The target is a UPF0149 family protein from Alkalisalibacterium limincola, possibly a single domain of it. Its site is mostly helical, with hydrophobic side chains set among acidic residues and a cluster of arginines at one end.

Target sequence: MQDLPAHEAVAEDVRRKGLGVDASELHGLLAGYVCGGGQVTGSDWLGTVMLDEQAPRPAEGEALDTVFKATTGQLADADFGFALLLPHESQSLEQRAAGLLGWCRGFLGGFGLAAGAKPPLSEESAEALEDLGKIAGSQLSYDDPEGDEQALEEVAEFVRVAALLLHGDCVLGPARRRRLH

The starting design, a 69-residue minibinder: MKIFEFLSEERKKRLRKDFEELSELSEEMKKKGFDPKIVLEILAEGRYMFSEEEWEEYVEELLEILKER

Folding the sequences together gives this model.
């Protein structure tokens, strides 16, 4: 199982490729597409999730290729080793929170693209999906620095778990049922 | 006021507890030699097939059995 590249390395590759999208949002987009049951390969994933046949194809070993390999491997990991691509902890709280909101926006877009309007979700996963929508649409004030740091960490973990549950419902459960006939 | 205050402590606690139970089950099943790939699929199917009450009972019984053996 491969680790995500540093957020800064992914952002640099995004800029070099002229993609015009935030790195956190792009990772969310990929993760949502995969969690929703979308089919995609390492060479064409940018074009697929961005709905742009003209998108660059990541070369083997580039940060965006590593993102694809890490994301798919981590979502399949039985130790739940899936991680969100978020700004480094040395960045301001405002920047890190914006990254998390962007990640959620990307996730919802990719998930909707792959799963469609009415995926067969458990009640808990449907509620989690609604919560992701509220997070993505938030307008935040930063009045309580210590409380805000704690809240950001807790909500980032909440988002991570929500993605894993949605992946279970849309990918893992259906795969098992198909094997059992 | 804290960011994300609209997301109640009860909601966050509930989701975290559910995930911690899944994580514990996965670990115990792997200790008993279950294929890690199949572990995730079994647990996902169980959560889909059971009501919340049935799931809680299933988790409690399964953990008891796995830890005894």
């Amino acid at each position: 199982m491969q680790d995500l590249p540093a957020h800064e390395a992914v952002a640099e590759d995004v800029r070099r490729k002229g993609l015009g999208v935030d790195a956190s949002e792009l990772h969310g987009l990929l993760a949502g597409y995969v969690c929703g049951g979308g089919q995609v390969t390492g060479s064409d994933w940018l074009g697929t999730v961005m709905l742009d046949e003209q998108a660059p194809r990541p070369a083997e070993g580039e940060a965006l290729d590593t993102v694809f390999k890490a994301t798919t491997g981590q979502l399949a990991d039985a130790d739940f080793g899936f991680a969100l691509l978020l700004p480094h902890e040395s960045q301001s709280l405002e920047q890190r929170a914006a990254g998390l909101l962007g990640w959620c926006r990307g996730f919802l877009g990719g998930f909707g693209l792959a799963a469609g309007a009415k995926p067969p979700l458990s009640e808990e996963s449907a509620e989690a999906l609604e919560d992701l929508g509220k997070i993505a649409g938030s307008q935040l004030s930063y009045d309580d620095p210590e409380g805000d740091e704690q809240a950001l960490e807790e909500v980032a973990e909440f988002v991570r778990v929500a993605a894993l549950l949605l992946h279970g419902d849309c990918v893992l459960g259906p795969a098992r049922r198909r094997r059992l006939h | 006021m804290k960011i994300f205050e609209f997301l109640s402590e009860e909601r966050k606690k509930r989701l975290r507890k559910d995930f911690e139970e899944l994580s514990e089950l996965s670990e115990e099943m792997k200790k008993k030699g279950f294929d890690p790939k199949i572990v995730l699929e079994i647990l996902a199917e169980g959560r889909y097939m059971f009501s919340e009450e049935e799931w809680e009972e299933y988790v409690e019984e399964l953990l008891e059995i796995l830890k005894e053996r």

The structures and binding effects described here are all computed, and only experiments could confirm them. The binder meets the target through an N-terminal loop and two helices. Substitutions are always in the binder, and residues numbered above 69 belong to the target. Each variant is built on and compared with the baseline, the best design so far.

The first variant combines Phe6→Lys in the loop with Tyr48→His in helix 2. Phe6 lies against target Lys134 and Ile135, and Tyr48 against Arg177. Predicted affinity decreases sharply. No reliable binding mode emerges, so lost aromatic packing is only a plausible explanation.

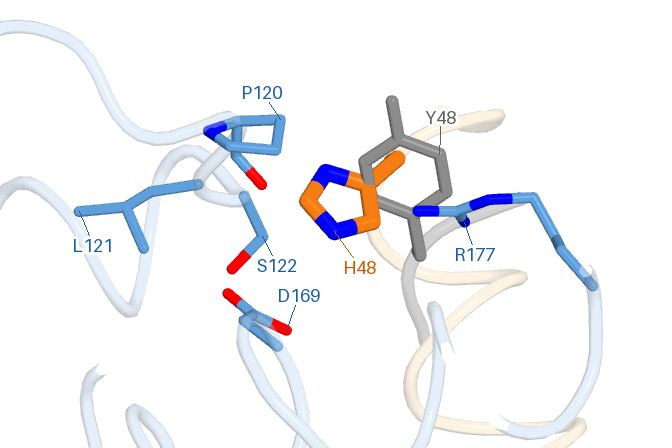
Tyr48→His, with the old side chain gray, the new one orange, and target residues including Ser122 and Arg177 blue. Only one of the repeated predictions is pictured each time, with dashes for its possible hydrogen bonds; the description keeps to bonds found in a majority of the models.

Next come Asp18→Thr in helix 1 and Met49→Gln in helix 2. Asp18 sits near target Glu124, while Met49 has no consistent partner. The modelled interface improves greatly, and both substitutions enter the baseline. Thr18 hydrogen-bonds to Glu124 and touches Leu165, whereas Gln49 remains unengaged. Replacing charge repulsion with a hydrogen bond is the likely benefit, although neither change is tested alone.

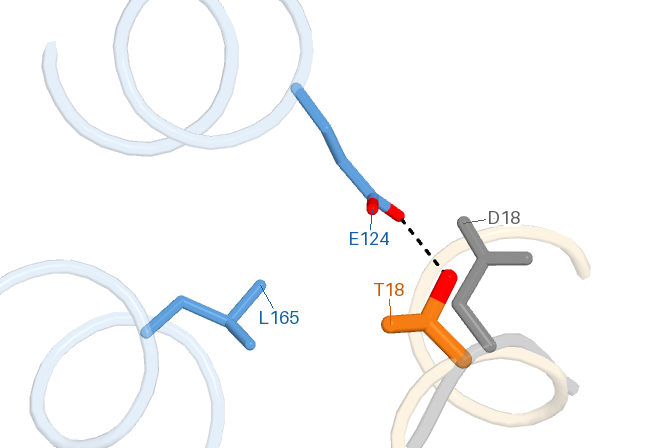
Asp18→Thr beside target Glu124 and Leu165.

Arg14→His in helix 1 and Glu41→Thr in helix 2 replace residues that form salt bridges with target Glu127 and Arg179, respectively. The pair is computed to be strongly unfavorable. Both new side chains merely graze the target, probably lacking the reach and charge those bridges need.

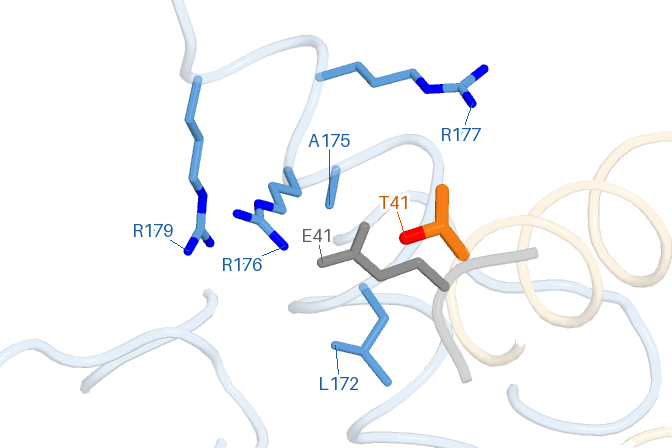
Glu41→Thr with target Leu172, Arg176 and Arg179.

Leu22→Tyr alters a helix 1 residue resting on target Phe80. Predicted affinity decreases markedly. Tyrosine keeps Phe80 and adds Leu165, so the contacts offer no clear explanation, though small losses around helix 2 suggest the larger ring shifts the binder.

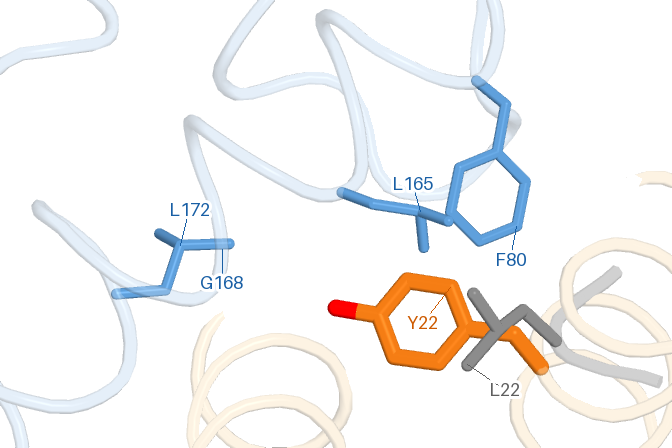
Leu22→Tyr near target Phe80 and Leu165.

Also in helix 1, Arg11→Phe is paired with Leu15→Ala. Arg11 bridges to target Glu127 and Asp131, and Leu15 nestles among Phe158, Val161, Ala162 and Leu165. The modelled interface deteriorates severely, and the binder cannot be placed with confidence. Removing both charge pairing and central hydrophobic bulk probably costs too much.

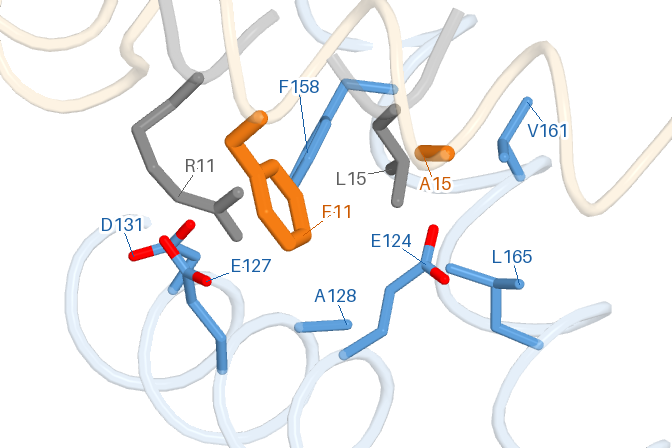
Arg11→Phe and Leu15→Ala facing target Glu127, Asp131, Phe158 and Val161.

Lys2→Asn and Ser23→Ile change a loop residue touching target Gly147 and a helix 1 residue touching Phe80. Here predicted affinity decreases. Asn2 moves to Ala151 and Ile23 stays on Phe80, while binder Ile3 loses Leu152 and Leu15 loses Ala162. Other contacts are gained, leaving the cause unclear.

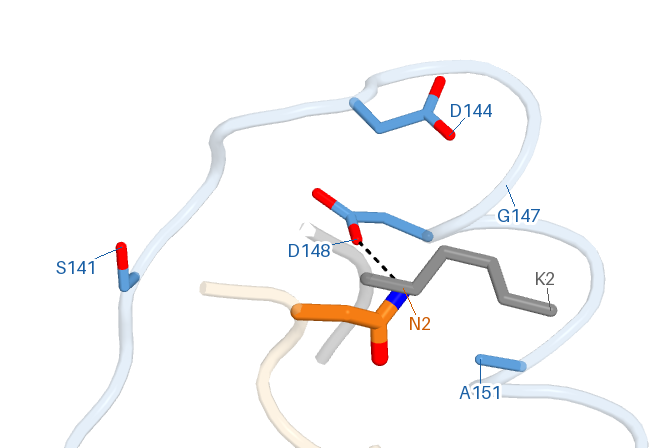
Lys2→Asn near target Gly147, Asp148 and Ala151.

Lys12→Ser replaces the helix 1 residue that forms a salt bridge with target Glu154. This is computed to be highly unfavorable. Serine only brushes Phe158, and the loop rearranges, with Met1 taking over Ile3's contacts to Tyr142 and Asp148. The bridge may therefore help position the loop as well as supply attraction.

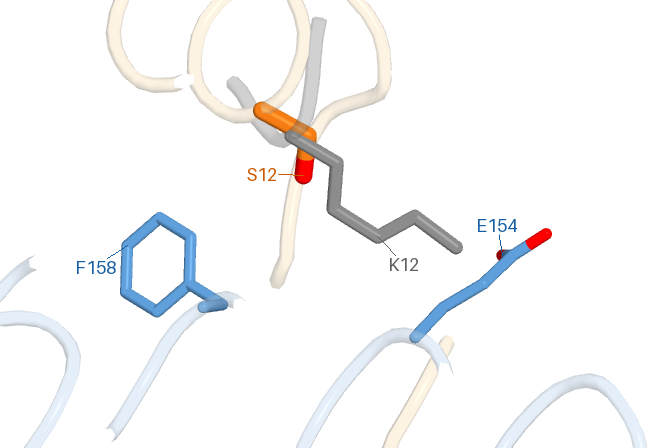
Lys12→Ser opposite target Glu154 and Phe158.

Phe19→Leu in helix 1 comes with Arg69→Glu at the C-terminus. Phe19 contacts target Phe80 and Val161, and Arg69 makes no lasting contact. Predicted affinity increases, and both are carried forward. Leu19 keeps the same partners and Glu69 finds none. Leucine may fit more comfortably, or the charge reversal may act indirectly; the contacts cannot distinguish these.

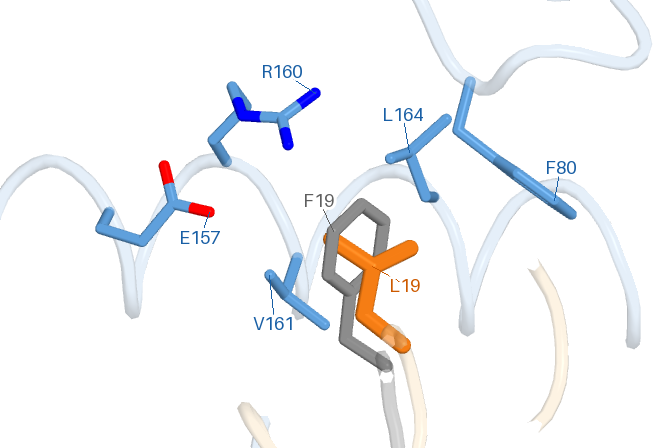
Phe19→Leu with target Phe80, Val161 and Leu164.

Lys12→Tyr and Thr18→Pro involve helix 1's salt bridge to target Glu154 and its hydrogen bond to Glu124. The modelled interface deteriorates greatly. Tyr12 leans on Glu154 and Phe158 without pairing charges, and Pro18 scarcely reaches Glu124. Both polar links are gone, and proline may also distort the helix.

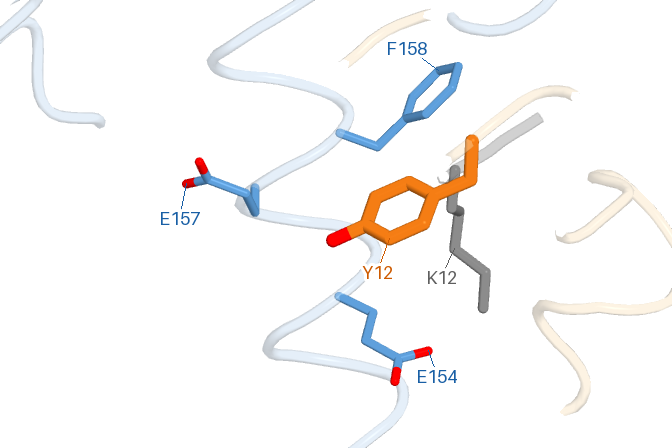
Lys12→Tyr beside target Glu154, Glu157 and Phe158.

Gly46→Ala adds a methyl group in helix 2, at a position with no stable target contact. The substitution is computed to be favorable and joins the baseline. Ala46 also stays off the target, although binder Tyr48 gains Ser122 and Glu41 loses Leu172. Alanine favors helices more than glycine does, so a steadier helix 2 is a reasonable inference.

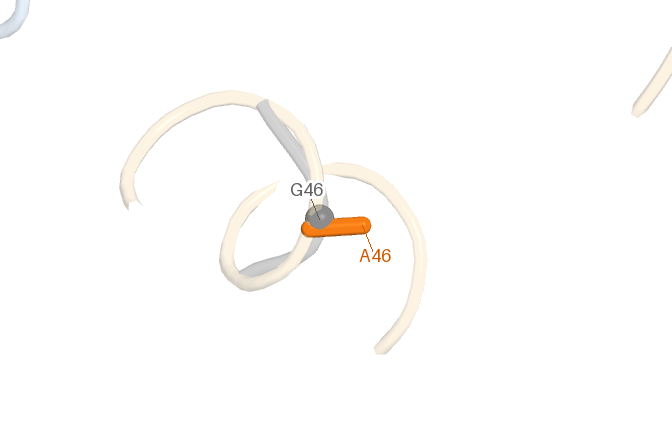
Gly46→Ala, with no target residue near enough to show.

Its neighbor is changed by Arg47→Gln. The arginine pairs with target Glu124 and lies along Leu165. Predicted affinity decreases steeply, with no dependable placement of the binder. Since this is the only substitution, the long, positively charged side chain appears important here.

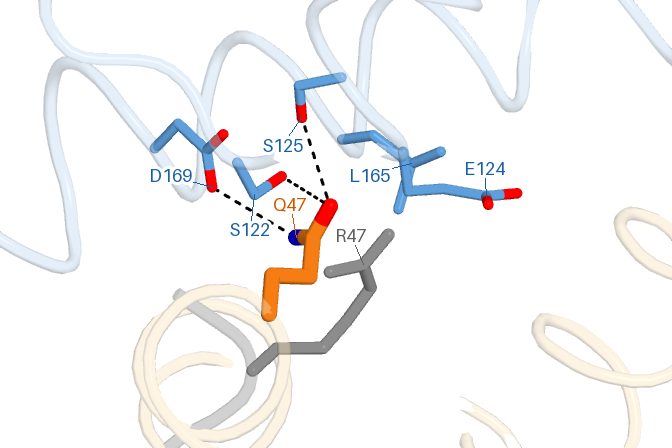
Arg47→Gln near target Glu124, Leu165 and Asp169.

Phe4→Ile is tried with Lys12→Trp. In the loop, Phe4 occupies a pocket lined by target Leu100, Leu101, Ile135, Leu140 and Val155, while Lys12 pairs with Glu154. The modelled interface deteriorates. Ile4 instead touches Ala151 and Glu154, and Trp12 rests on Glu154 and Phe158. Either leaving the pocket or losing the bridge could be responsible.

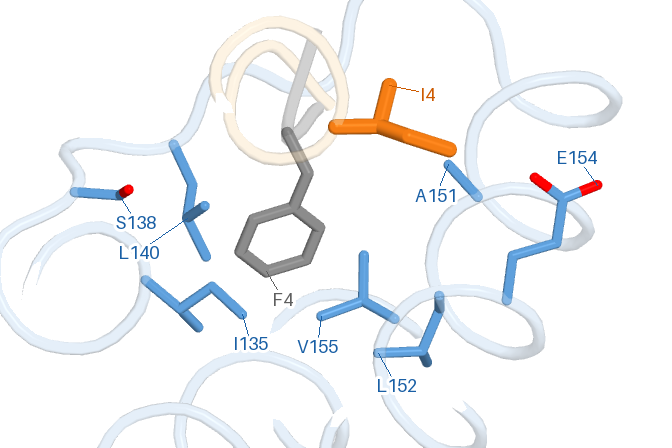
Phe4→Ile among target Ile135, Leu140, Ala151 and Val155.

Leu15→Ile moves the branch point of a side chain contacting target Glu124, Phe158, Val161 and Ala162. Predicted affinity is essentially unchanged, and the baseline keeps leucine. Isoleucine trades Glu124 for Leu165 and retains the rest, suggesting that this patch accepts either aliphatic shape.

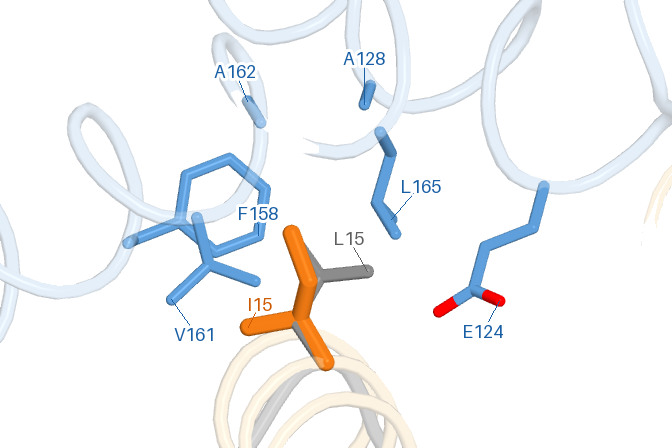
Leu15→Ile against target Phe158, Val161, Ala162 and Leu165.

Met1→Leu accompanies Glu41→Asp. Met1 only skims the target around Asp143 and Asp148, whereas Glu41 touches Ala175 and Arg176 and bridges to Arg179. The combination is computed to be very unfavorable. Leu1 displaces binder Ile3 from Tyr142 and Asp148, and the shorter Asp41 bridges to Arg176 and hydrogen-bonds to the Gly173 backbone. These new interactions apparently fail to compensate for the old ones.

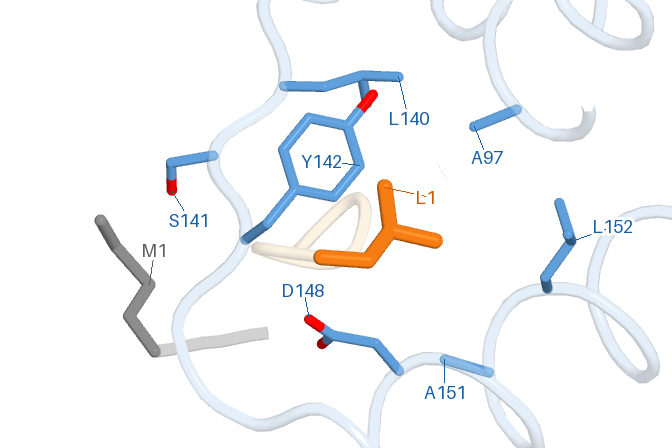
Met1→Leu near target Tyr142, Asp148 and Leu152, with the old binder superimposed on the new pose.

In helix 2, Leu40→Ala and Glu45→Gly are made together. Leu40 covers target Ala76, Asp77, Ala78 and Phe80, and Glu45 forms a salt bridge with Arg177. Predicted affinity decreases substantially. Ala40 retains only Ala78, and Gly45 hardly meets the target. Lost packing, lost charge pairing and glycine's flexibility could all contribute.

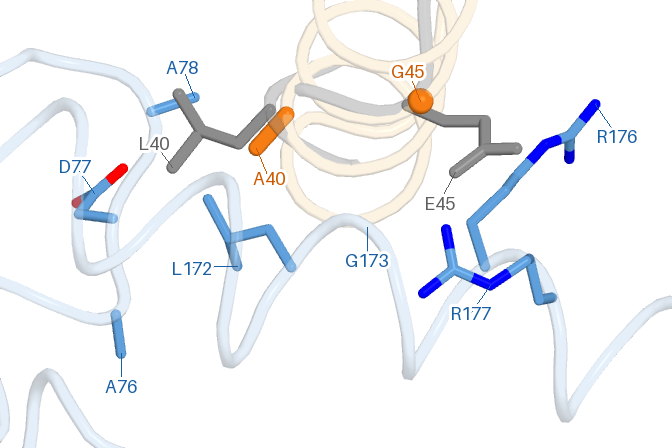
Leu40→Ala and Glu45→Gly with target Ala76, Ala78, Arg176 and Arg177.

Leu7→Phe and Leu40→Phe introduce aromatic rings. In the loop, Leu7 contacts target Asp131, Val155 and Phe158, while Leu40 sits by Ala78 and Phe80. The modelled interface deteriorates drastically, leaving no trustworthy arrangement to inspect. One or both positions may lack room for a ring.

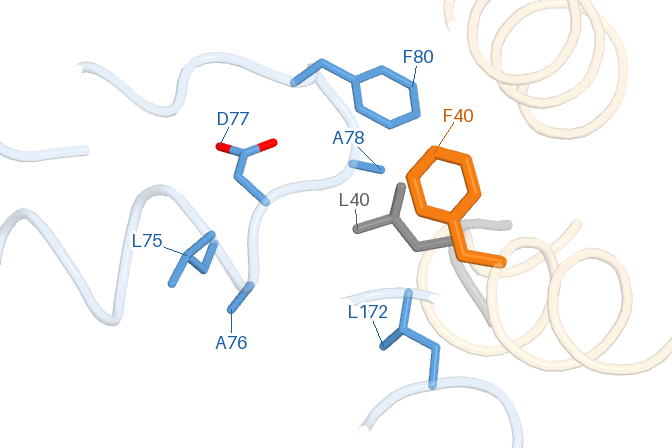
Leu40→Phe near target Ala78, Phe80 and Leu172.

Ala44→Asp and Arg47→Phe both fall in helix 2, where Ala44 faces target Gly168 and Leu172 and Arg47 pairs with Glu124. Together they are computed to be strongly unfavorable. Both new residues keep the same neighbors, but Phe47 cannot form the salt bridge, echoing the glutamine variant. Asp44 may add a penalty by pressing a charge against a nonpolar surface.

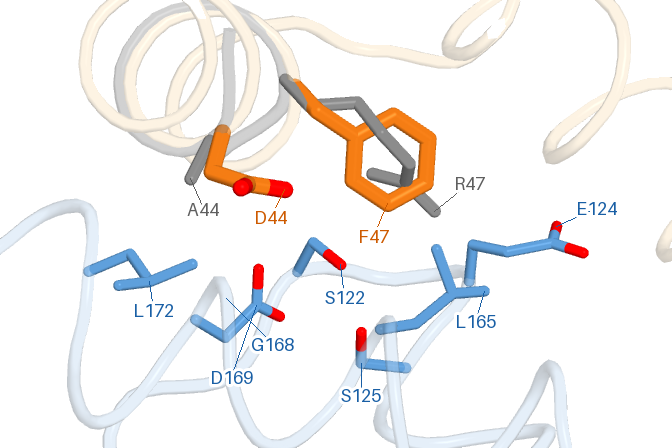
Arg47→Phe and Ala44→Asp facing target Glu124, Leu165, Gly168 and Leu172.

Ser23→Asp is combined with Glu41→Asp, at positions that touch target Phe80 and bridge to Arg179, respectively. Predicted affinity decreases greatly. Asp23 makes only glancing contact with Phe80 and Asp79, which may repel it, and Asp41 again switches to Arg176. Every variant at position 41 loses the Arg179 bridge, suggesting that glutamate's reach matters, though none isolates it.

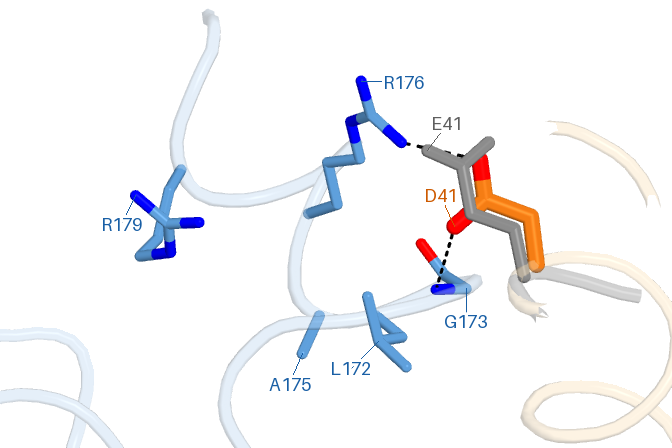
Glu41→Asp beside target Gly173, Arg176 and Arg179.

The best design overall carries Asp18→Thr, Phe19→Leu, Gly46→Ala, Met49→Gln and Arg69→Glu. Its interface is modelled with confidence and improves greatly on the starting one.

Final sequence: MKIFEFLSEERKKRLRKTLEELSELSEEMKKKGFDPKIVLEILAEARYQFSEEEWEEYVEELLEILKEE

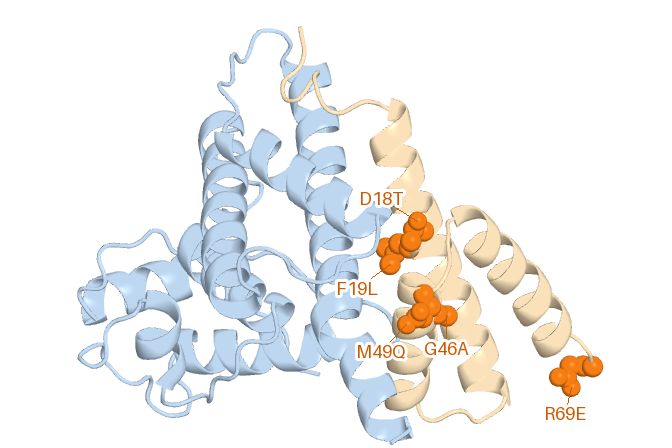
The whole final complex, with the target pale blue, the binder pale orange and the substituted side chains as orange spheres.

Against this target, the predictions favor a band of closely fitted hydrophobic residues. In the binder's loop, Ile3 lies by target Tyr142, aromatic Phe4 fills the pocket at Ile135, and Phe6 and Leu7 pack nearby. Along the helices, medium-sized aliphatic side chains at 15, 19, 22 and 40 cover the surface from Phe158 to Phe80, with a small Ala44 opposite Gly168.

They also favor complementary polar groups around that band. The clearest cases are Lys12 for target Glu154 and Arg47 for Glu124. Paired substitutions additionally point to a neutral hydrogen-bonding residue at 18, arginines at 11 and 14, and glutamates at 41 and 45 reaching the target's arginine cluster. Away from the contacts, alanine is preferred to glycine at 46. The models argue against placing acids beside target acids, shortening or neutralizing salt-bridge partners, putting proline or glycine in the binding helices, and swapping interface leucines for aromatic rings.